Substitutions in a minibinder against a Lon N-terminal domain-containing protein

The target is a bacterial Lon N-terminal domain-containing protein.

Target sequence: MPGVWDEPDMTLPDIIPVFPLPNVVLFPQIVLPLHIFEPRYREMVRDAARGPRLIGMALLREGWQQDYHGGPPIFTTGTVGEMVRMEELPDGRFNIVLRGLREFVIQRELRRRPYREAVVAWHAPLAGPLPPGLRKGITALVRLYIERLGQEAGDEGPLGAAADDETFVNFFAHHLDVSPVEKQALLEAPTLAERAARLRDVLEFRLEELRMPPGAAARRTH

Starting binder sequence: MAEFIKNIMRAAVEREMLAFIGGLKYKDNFEEIIDFLLDLSIDAYKEVFGEEELTDDEFIDKFFEV

Backbone model:
Amino acid sequence: MPGVWDEPDMTLPDIIPVFPLPNVVLFPQIVLPLHIFEPRYREMVRDAARGPRLIGMALLREGWQQDYHGGPPIFTTGTVGEMVRMEELPDGRFNIVLRGLREFVIQRELRRRPYREAVVAWHAPLAGPLPPGLRKGITALVRLYIERLGQEAGDEGPLGAAADDETFVNFFAHHLDVSPVEKQALLEAPTLAERAARLRDVLEFRLEELRMPPGAAARRTH
Amino acid sequence: MAEFIKNIMRAAVEREMLAFIGGLKYKDNFEEIIDFLLDLSIDAYKEVFGEEELTDDEFIDKFFEV
């Protein structure tokens, strides 16, 4: 049942399946749609649906292409997602949606299934509130980023009044077009305030990159 | 603003799908698949937060915009 892990006295299991991908870093509270076609991961989805409906997401380390179908190295900090949607297609593929619940660190991996499983230690949720200026500062940077991408903001008010601080920070950490390693570094921040400060710094760097014209020689007349 | 938030969500889904399926962008209906996955994500957010009565734009305005 979706939302079962929201109950205050529910205990997360010690062992979870791990779904390692390049370029995907899941954050708590964030929704991630996935198309599942590989036989080992179809088995993972079927097993999860009969059990706790939890799938741990982990980022693949550089060099993963050489051993993708085996056991490539992964970052050990990840986020478990609750499978809140599951649609099995006629040919046995799945469309699923995960909601990020909790960060974990892999303690050791098991070798019981065609897909990876791990014994994990759970991190406490990162809690707000953020310093008030920090959230406003990030909002201003996001608006400027919208404008630099050539889109009309159409909105002159502040962002995200209803979203709590964790969801606000994690939404942009997940969705911004920054490198997976940068997203992994955000995930590994020890507090929400530090994650937000790192996110601000990433946005500032991205904005500076957008100000730099492609090839300074392109501006010269003649 | 709801359009901007949806656009960055859509772009993330696109990047993740391209990386995940090994560049299967040759599929004629790739954009429709991305749009479907985006809609599924927004519906999941609405269910998780108990806002199933809102339209997608109303939900995004409430949670991610002023």
């Amino acid at each position: 049942m979706p939302g079962v892990w929201d109950e205050p006295d529910m205990t997360l299991p010690d062992i979870i399946p791990v779904f390692p991908l390049p370029n995907v870093v899941l954050f708590p509270q964030i929704v991630l749609p996935l198309h599942i076609f590989e036989p080992r991961y179809r088995e993972m989805v079927r097993d999860a649906a009969r059990g706790p409906r939890l799938i741990g997401m982990a980022l693949l380390r550089e060099g993963w292409q050489q051993d993708y179908h085996g056991g490539p190295p992964i970052f050990t900090t990840g986020t478990v997602g609750e499978m809140v949607r599951m649609e099995e297609l006629p040919d046995g593929r799945f469309n699923i949606v995960l909601r990020g619940l909790r960060e974990f660190v892999i303690q050791r991996e098991l070798r019981r299934r065609p897909y990876r499983e791990a014994v994990v230690a759970w991190h406490a949720p990162l809690a707000g509130p953020l310093p008030p200026g920090l959230r406003k500062g990030i909002t201003a940077l996001v608006r400027l980023y919208i404008e630099r991408l050539g889109q009309e903001a159409g909105d002159e008010g502040p962002l995200g009044a209803a979203a709590d601080d964790e969801t606000f920070v994690n939404f942009f950490a997940h969705h911004l077009d920054v490198s997976p390693v940068e997203k992994q570094a955000l995930l590994e921040a020890p507090t929400l305030a530090e994650r937000a400060a790192r996110l601000r710094d990433v946005l500032e760097f991205r904005l500076e990159e957008l100000r730099m014209p492609p090839g300074a020689a392109a501006r010269r007349t003649h | 603003m709801a359009e901007f938030i949806k656009n960055i969500m859509r772009a993330a889904v696109e990047r993740e799908m391209l990386a995940f399926i090994g560049g299967l962008k040759y599929k004629d209906n790739f954009e429709e698949i991305i749009d479907f996955l985006l809609d599924l994500s927004i519906d999941a957010y609405k269910e998780v937060f108990g806002e199933e009565e809102l339209t997608d734009d109303e939900f995004i305005d409430k949670f991610f915009e002023v």

Every structure and binding effect described here is computed rather than measured.

Q: For trial 1, estimate whether F63S improves, impairs or maintains binding.

A: It likely impairs binding, so the starting sequence remains the working design. In binder helix 3, F63 forms a backbone-to-backbone hydrogen bond with target A163. Serine could make that bond too, and the variant cannot be placed reliably on the target, so the contacts leave the loss unexplained.

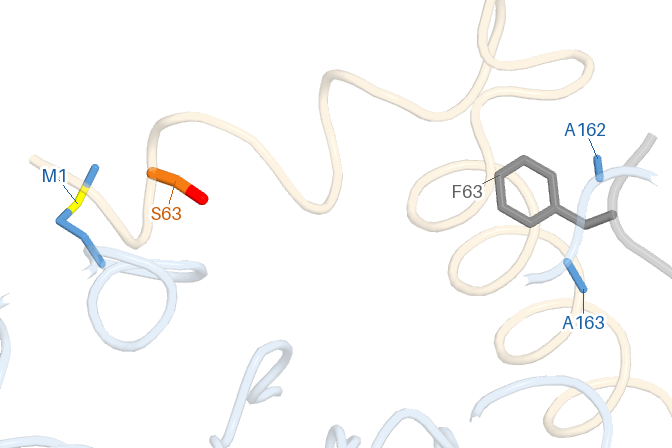
F63S overlaid on the earlier design's pose, with the old side chain gray, the new one orange, and target residues including A162 and A163 blue. These views use one predicted model apiece and draw its polar contacts as dashes; the text counts only contacts that most of the models share.

Q: In trial 2, should the M9N variant bind worse than the working design?

A: Yes, it is predicted to bind worse and is dropped. M9, in binder helix 1, rests against target F171 and H175. The variant's position is uncertain, but a shorter, polar asparagine probably covers those rings less well.

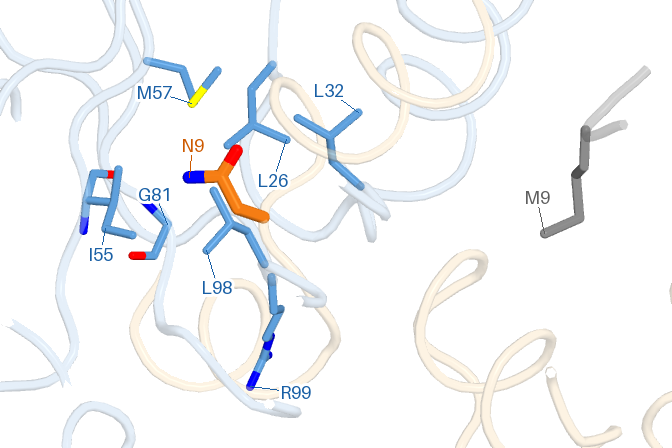
M9N overlaid on the earlier design's pose, with target residues including L26, L32 and R99.

Q: Does the Y45L, E65A variant of trial 3 outperform the working design?

A: No, it is predicted to underperform and is set aside. Y45, in binder helix 2, lies against target I30 and V31 and hydrogen-bonds to the V31 backbone, while binder loop residue E65 only grazes target P158 to A161. No dependable pose emerges. Losing the tyrosine ring and hydroxyl is a plausible cause, though neither substitution is tested alone.

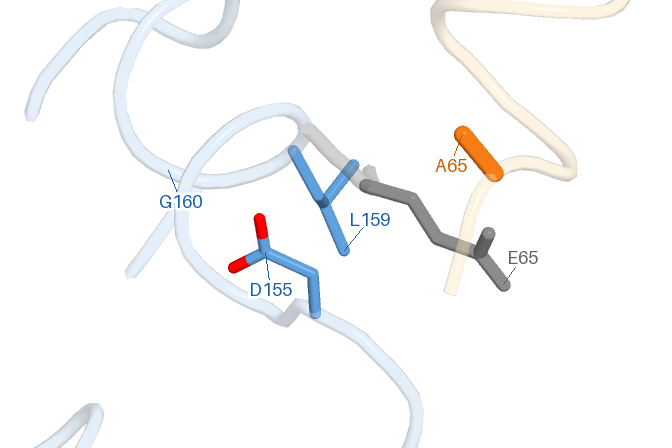
E65A with target D155, L159 and G160.

Q: In trial 4, do R15N and E47I make this a better binder?

A: No, a worse one by prediction, and neither is kept. R15, in binder helix 1, forms a salt bridge with target D177 and a hydrogen bond to the H175 backbone. E47, in binder helix 2, pairs with target R85. The new contacts are uncertain, but neutral replacements cannot form salt bridges, and either loss could matter.

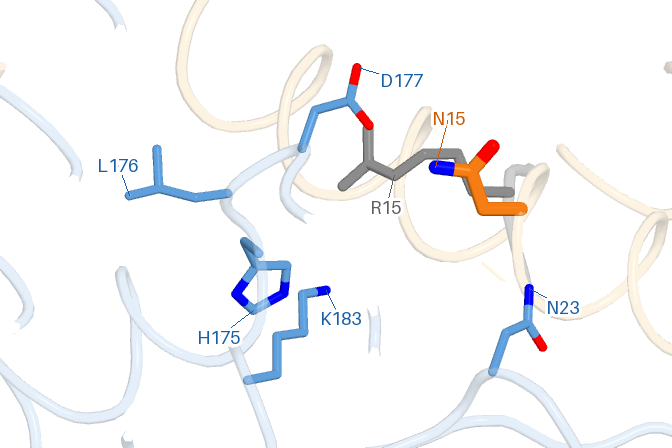
R15N with target H175, D177 and K183.

Q: Is the L37I variant of trial 5 a stronger binder?

A: No, it is predicted to be weaker and is discarded. L37, in binder helix 2, touches target P33, whereas the variant has no clear placement. Isoleucine is similarly hydrophobic but branches nearer the backbone, which suggests a problem of shape.

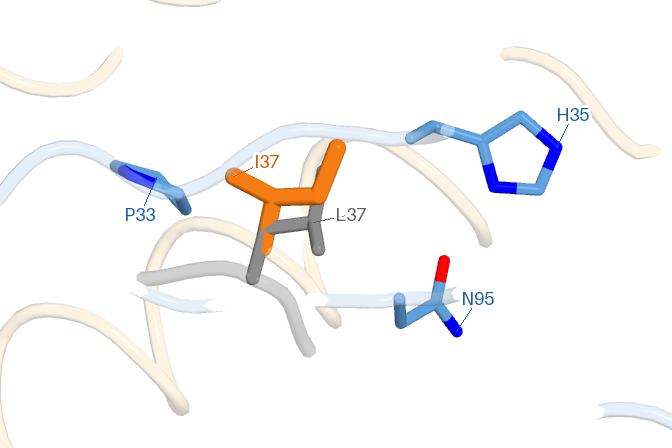
L37I with target P33, H35 and N95.

Q: In trial 6, do E16R and E65V improve recognition of the target?

A: No, predicted recognition worsens, and the working design stands. E16, in binder helix 1, contacts target V24 and hydrogen-bonds to H174, while binder E65 hardly reaches the target loop around G160. A long, positive arginine may suit the H174 site poorly, but the pose is unresolved and the effects cannot be separated.

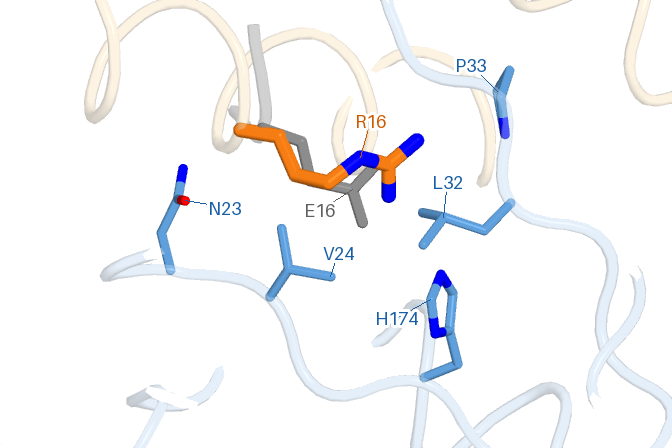
E16R with target V24, L32 and H174.

Q: For trial 7, estimate whether Y45K with E47D improves, impairs or maintains binding.

A: The pair likely impairs binding and is dropped. No reliable complex is modelled. Lysine puts a charge where binder Y45 meets the hydrophobic target residues I30 and V31, and aspartate keeps the charge of binder E47 but has less reach toward target R85. Either could be responsible.

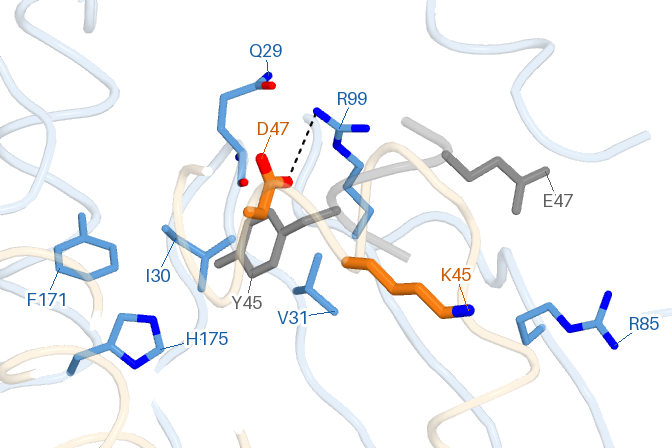
Y45K and E47D with target I30, V31 and R85.

Q: In deciding what to keep from trial 8, should we expect L37Y to bind worse than the working design?

A: No, it is expected to bind far better, and it becomes the working design. Where leucine contacts target P33, tyrosine keeps that contact, reaches target N95 and hydrogen-bonds to H35 and N95. A ring with a polar tip seems to suit this mixed surface. In binder helix 1, M17 shifts from target H35 to P33 and L34. Binder I21 picks up target H35, and binder V13 leaves target P33.

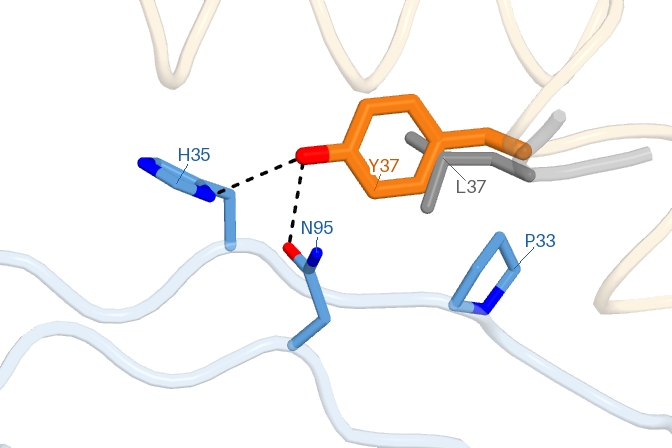
L37Y with target P33, H35 and N95.

Q: Does the I8Y, F64L variant of trial 9 outperform the working design?

A: No, it is predicted to fall far short and is rejected. At binder position 8, in helix 1, tyrosine retains target H175 and adds Y145. At position 64, in helix 3, leucine still meets target F171. Binder M17 loses target L34, but these modest changes do not explain so large a drop.

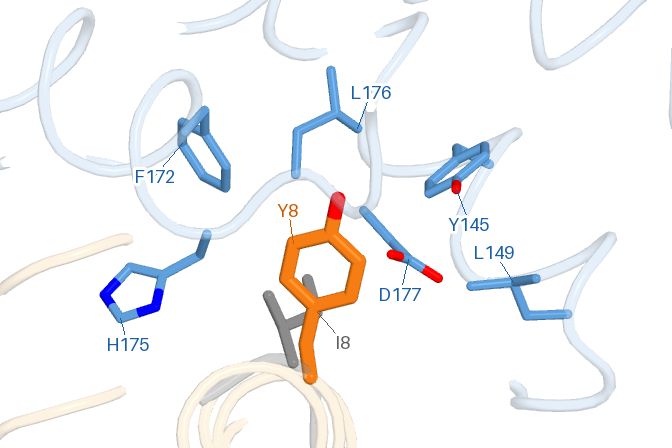
I8Y with target Y145, F172 and H175.

Q: In trial 10, does E16G make this a better binder?

A: No, it is computed to be worse, so E16 stays. The glutamate lies along target V24 and L32 and hydrogen-bonds to H174, whereas glycine merely brushes V24. Binder M17 also loses target P33. The missing contacts probably account for the decline, and glycine may loosen helix 1 as well.

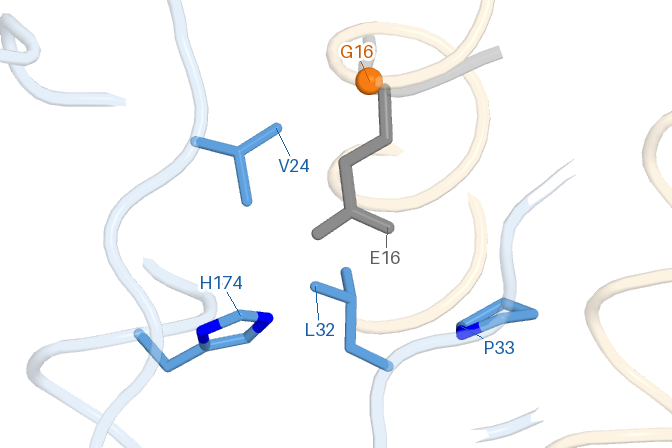
E16G with target V24, L32 and H174.

Q: Is the M1Y, S41M variant of trial 11 a stronger binder?

A: No, it is predicted to be far weaker and is not kept. The binder's first residue trades target P158 for I146. In helix 2, S41 scarcely meets target V31 and P33, while methionine presses against both and H175. Binder R15 and F63 gain contacts with target L176 and A163, respectively, and binder M17 loses target L34. Crowding at position 41 is conceivable, but the contacts give no clear cause.

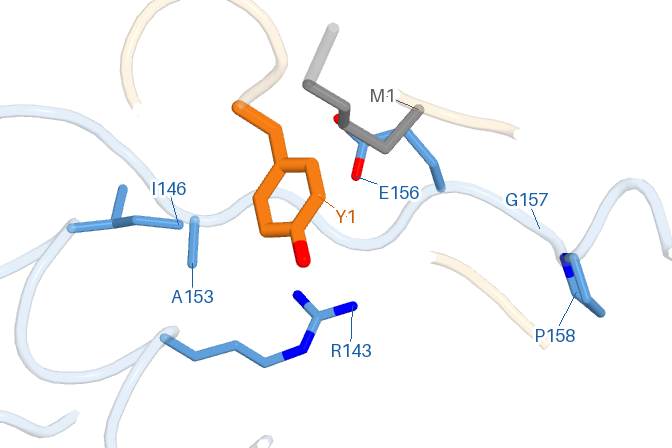
M1Y with target I146 and P158.

Q: In trial 12, does E65G confer improved recognition of the target?

A: Yes, predicted recognition improves greatly, and E65G joins the working design. Glycine gives up the glutamate's contact with target P158 but keeps its backbone hydrogen bond to G160. New backbone-to-backbone bonds link binder D61 to target G160, and binder K62 to target G160 and A161. A small, flexible residue apparently lets the end of helix 3 settle against this target loop.

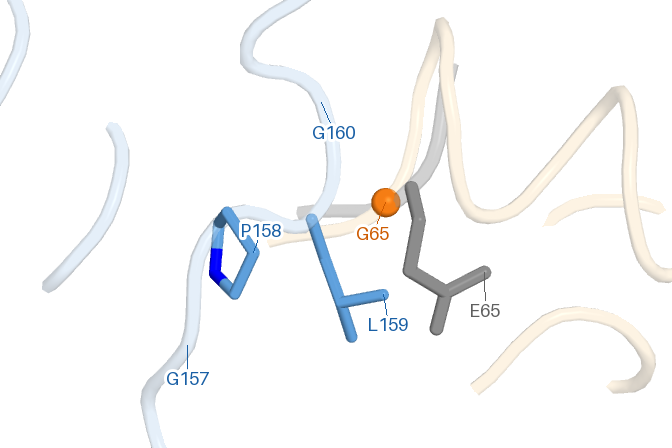
E65G with target P158, L159 and G160.

Q: For trial 13, estimate whether M9S improves, impairs or maintains binding.

A: It likely impairs binding severely, so M9 stays. The variant cannot be positioned with confidence. Serine is presumably too small and polar to replace methionine against target F171 and H175.

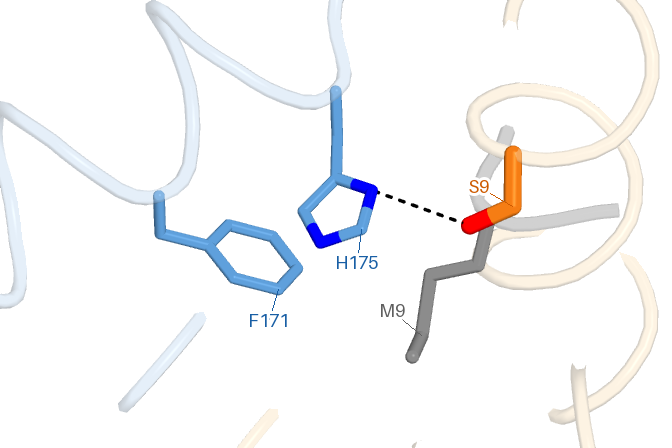
M9S with target F171 and H175.

Q: In trial 14, should the M9R variant bind worse than the working design?

A: Yes, it is predicted to be far worse and is discarded. Arginine has the length to reach target F171 and H175 but carries a charge, and its pose is again uncertain. Together with M9N and M9S, this suggests that the site needs methionine's nonpolar character.

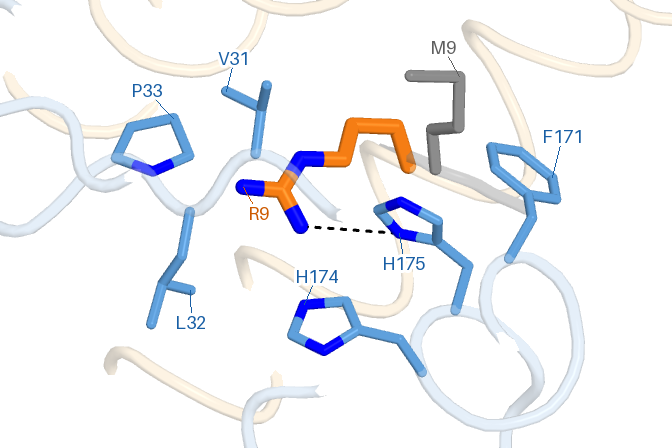
M9R with target F171, H174 and H175.

Q: Does the F4A, F63Y variant of trial 15 outperform the working design?

A: Yes, it is predicted to, and both substitutions are carried forward. In binder helix 1, alanine keeps target I146 and Q151 but releases Y145 and L149. Binder N7 gains a hydrogen bond to target Q151, and binder I8 exchanges target F172 for Y145. Binder Y63 contacts target A162 and A163, as F63 does. Less bulk at position 4 may let helix 1 reseat, though neither substitution can be credited alone.

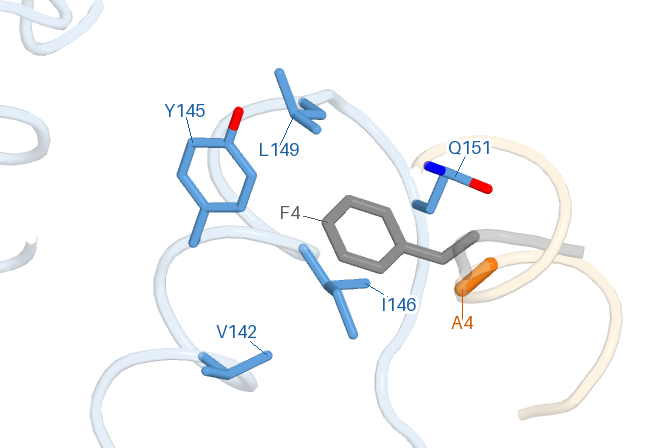
F4A with target Y145, I146, L149 and Q151.

Q: In trial 16, do F20Q and G22P make this a better binder?

A: Yes, by prediction they do, and both enter the working design. At the end of binder helix 1, F20 contacts target L21, P22, F37 and Y68. Glutamine instead lies against target L21 and L34 and hydrogen-bonds to the backbone of P33 and H35. In the following binder loop, G22 has no lasting contact, while proline meets target F37. The pair may be complementary, with the amide binding the strand as proline covers the ring.

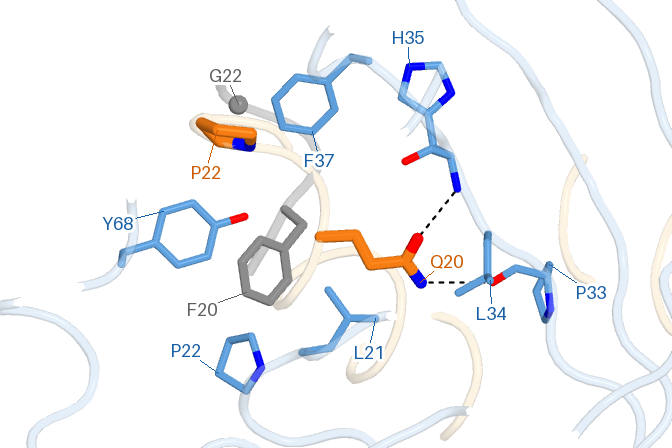
F20Q and G22P with target L21, P33, L34, H35 and F37.

Q: Is the F49V, D61N variant of trial 17 a stronger binder?

A: No, it is predicted to bind about as well, and the working design is unchanged. In binder helix 2, valine loses the contact F49 makes with target T167. In helix 3, asparagine preserves the contact with target L159 and the backbone bond to G160. Binder A19 gains target P22 while binder I8 loses target I146, so the changes may be minor or may offset each other.

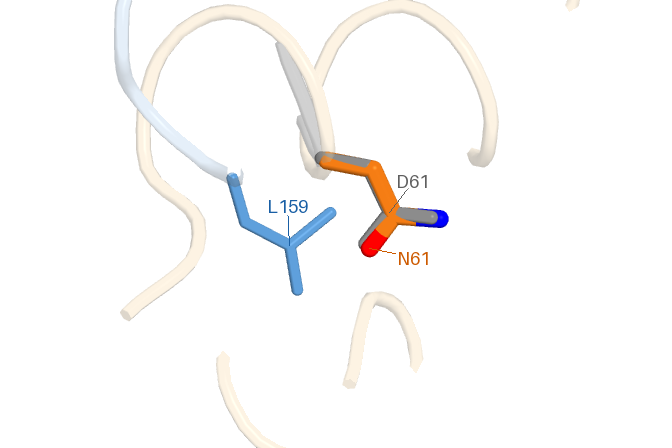
D61N with target L159.

The best design overall comes from trial 16. It carries F4A, F20Q, G22P, L37Y, F63Y and E65G, and is predicted to bind far better than the start, with a confidently modelled interface.

Final binder sequence: MAEAIKNIMRAAVEREMLAQIPGLKYKDNFEEIIDFYLDLSIDAYKEVFGEEELTDDEFIDKYFGV

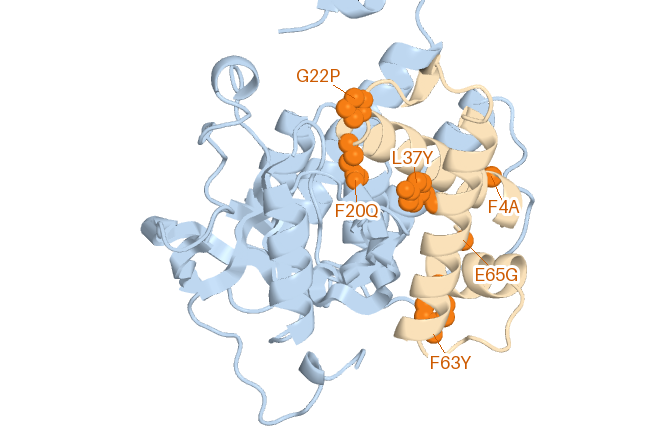
The final complex, with the target pale blue, the binder pale orange and side chains that differ from the start as orange spheres.

Against this target, the predictions most clearly favor a tyrosine at binder position 37, bonding to target H35 and N95, a glycine at 65, beside the target's G160 loop, and a nonpolar methionine at 9, against target F171 and H175. They also favor keeping binder E16 for target H174. Evidence from paired substitutions supports a small residue at binder position 4, an aromatic at 63, glutamine at 20 with proline at 22, Y45 against target V31, and R15 and E47 opposite target D177 and R85.

The predictions disfavor polar or charged residues at binder position 9, glycine at 16, isoleucine at 37 and serine at 63. The pairs I8Y with F64L and M1Y with S41M also fare badly despite adding contacts, so touching more of the target does not by itself improve predicted binding.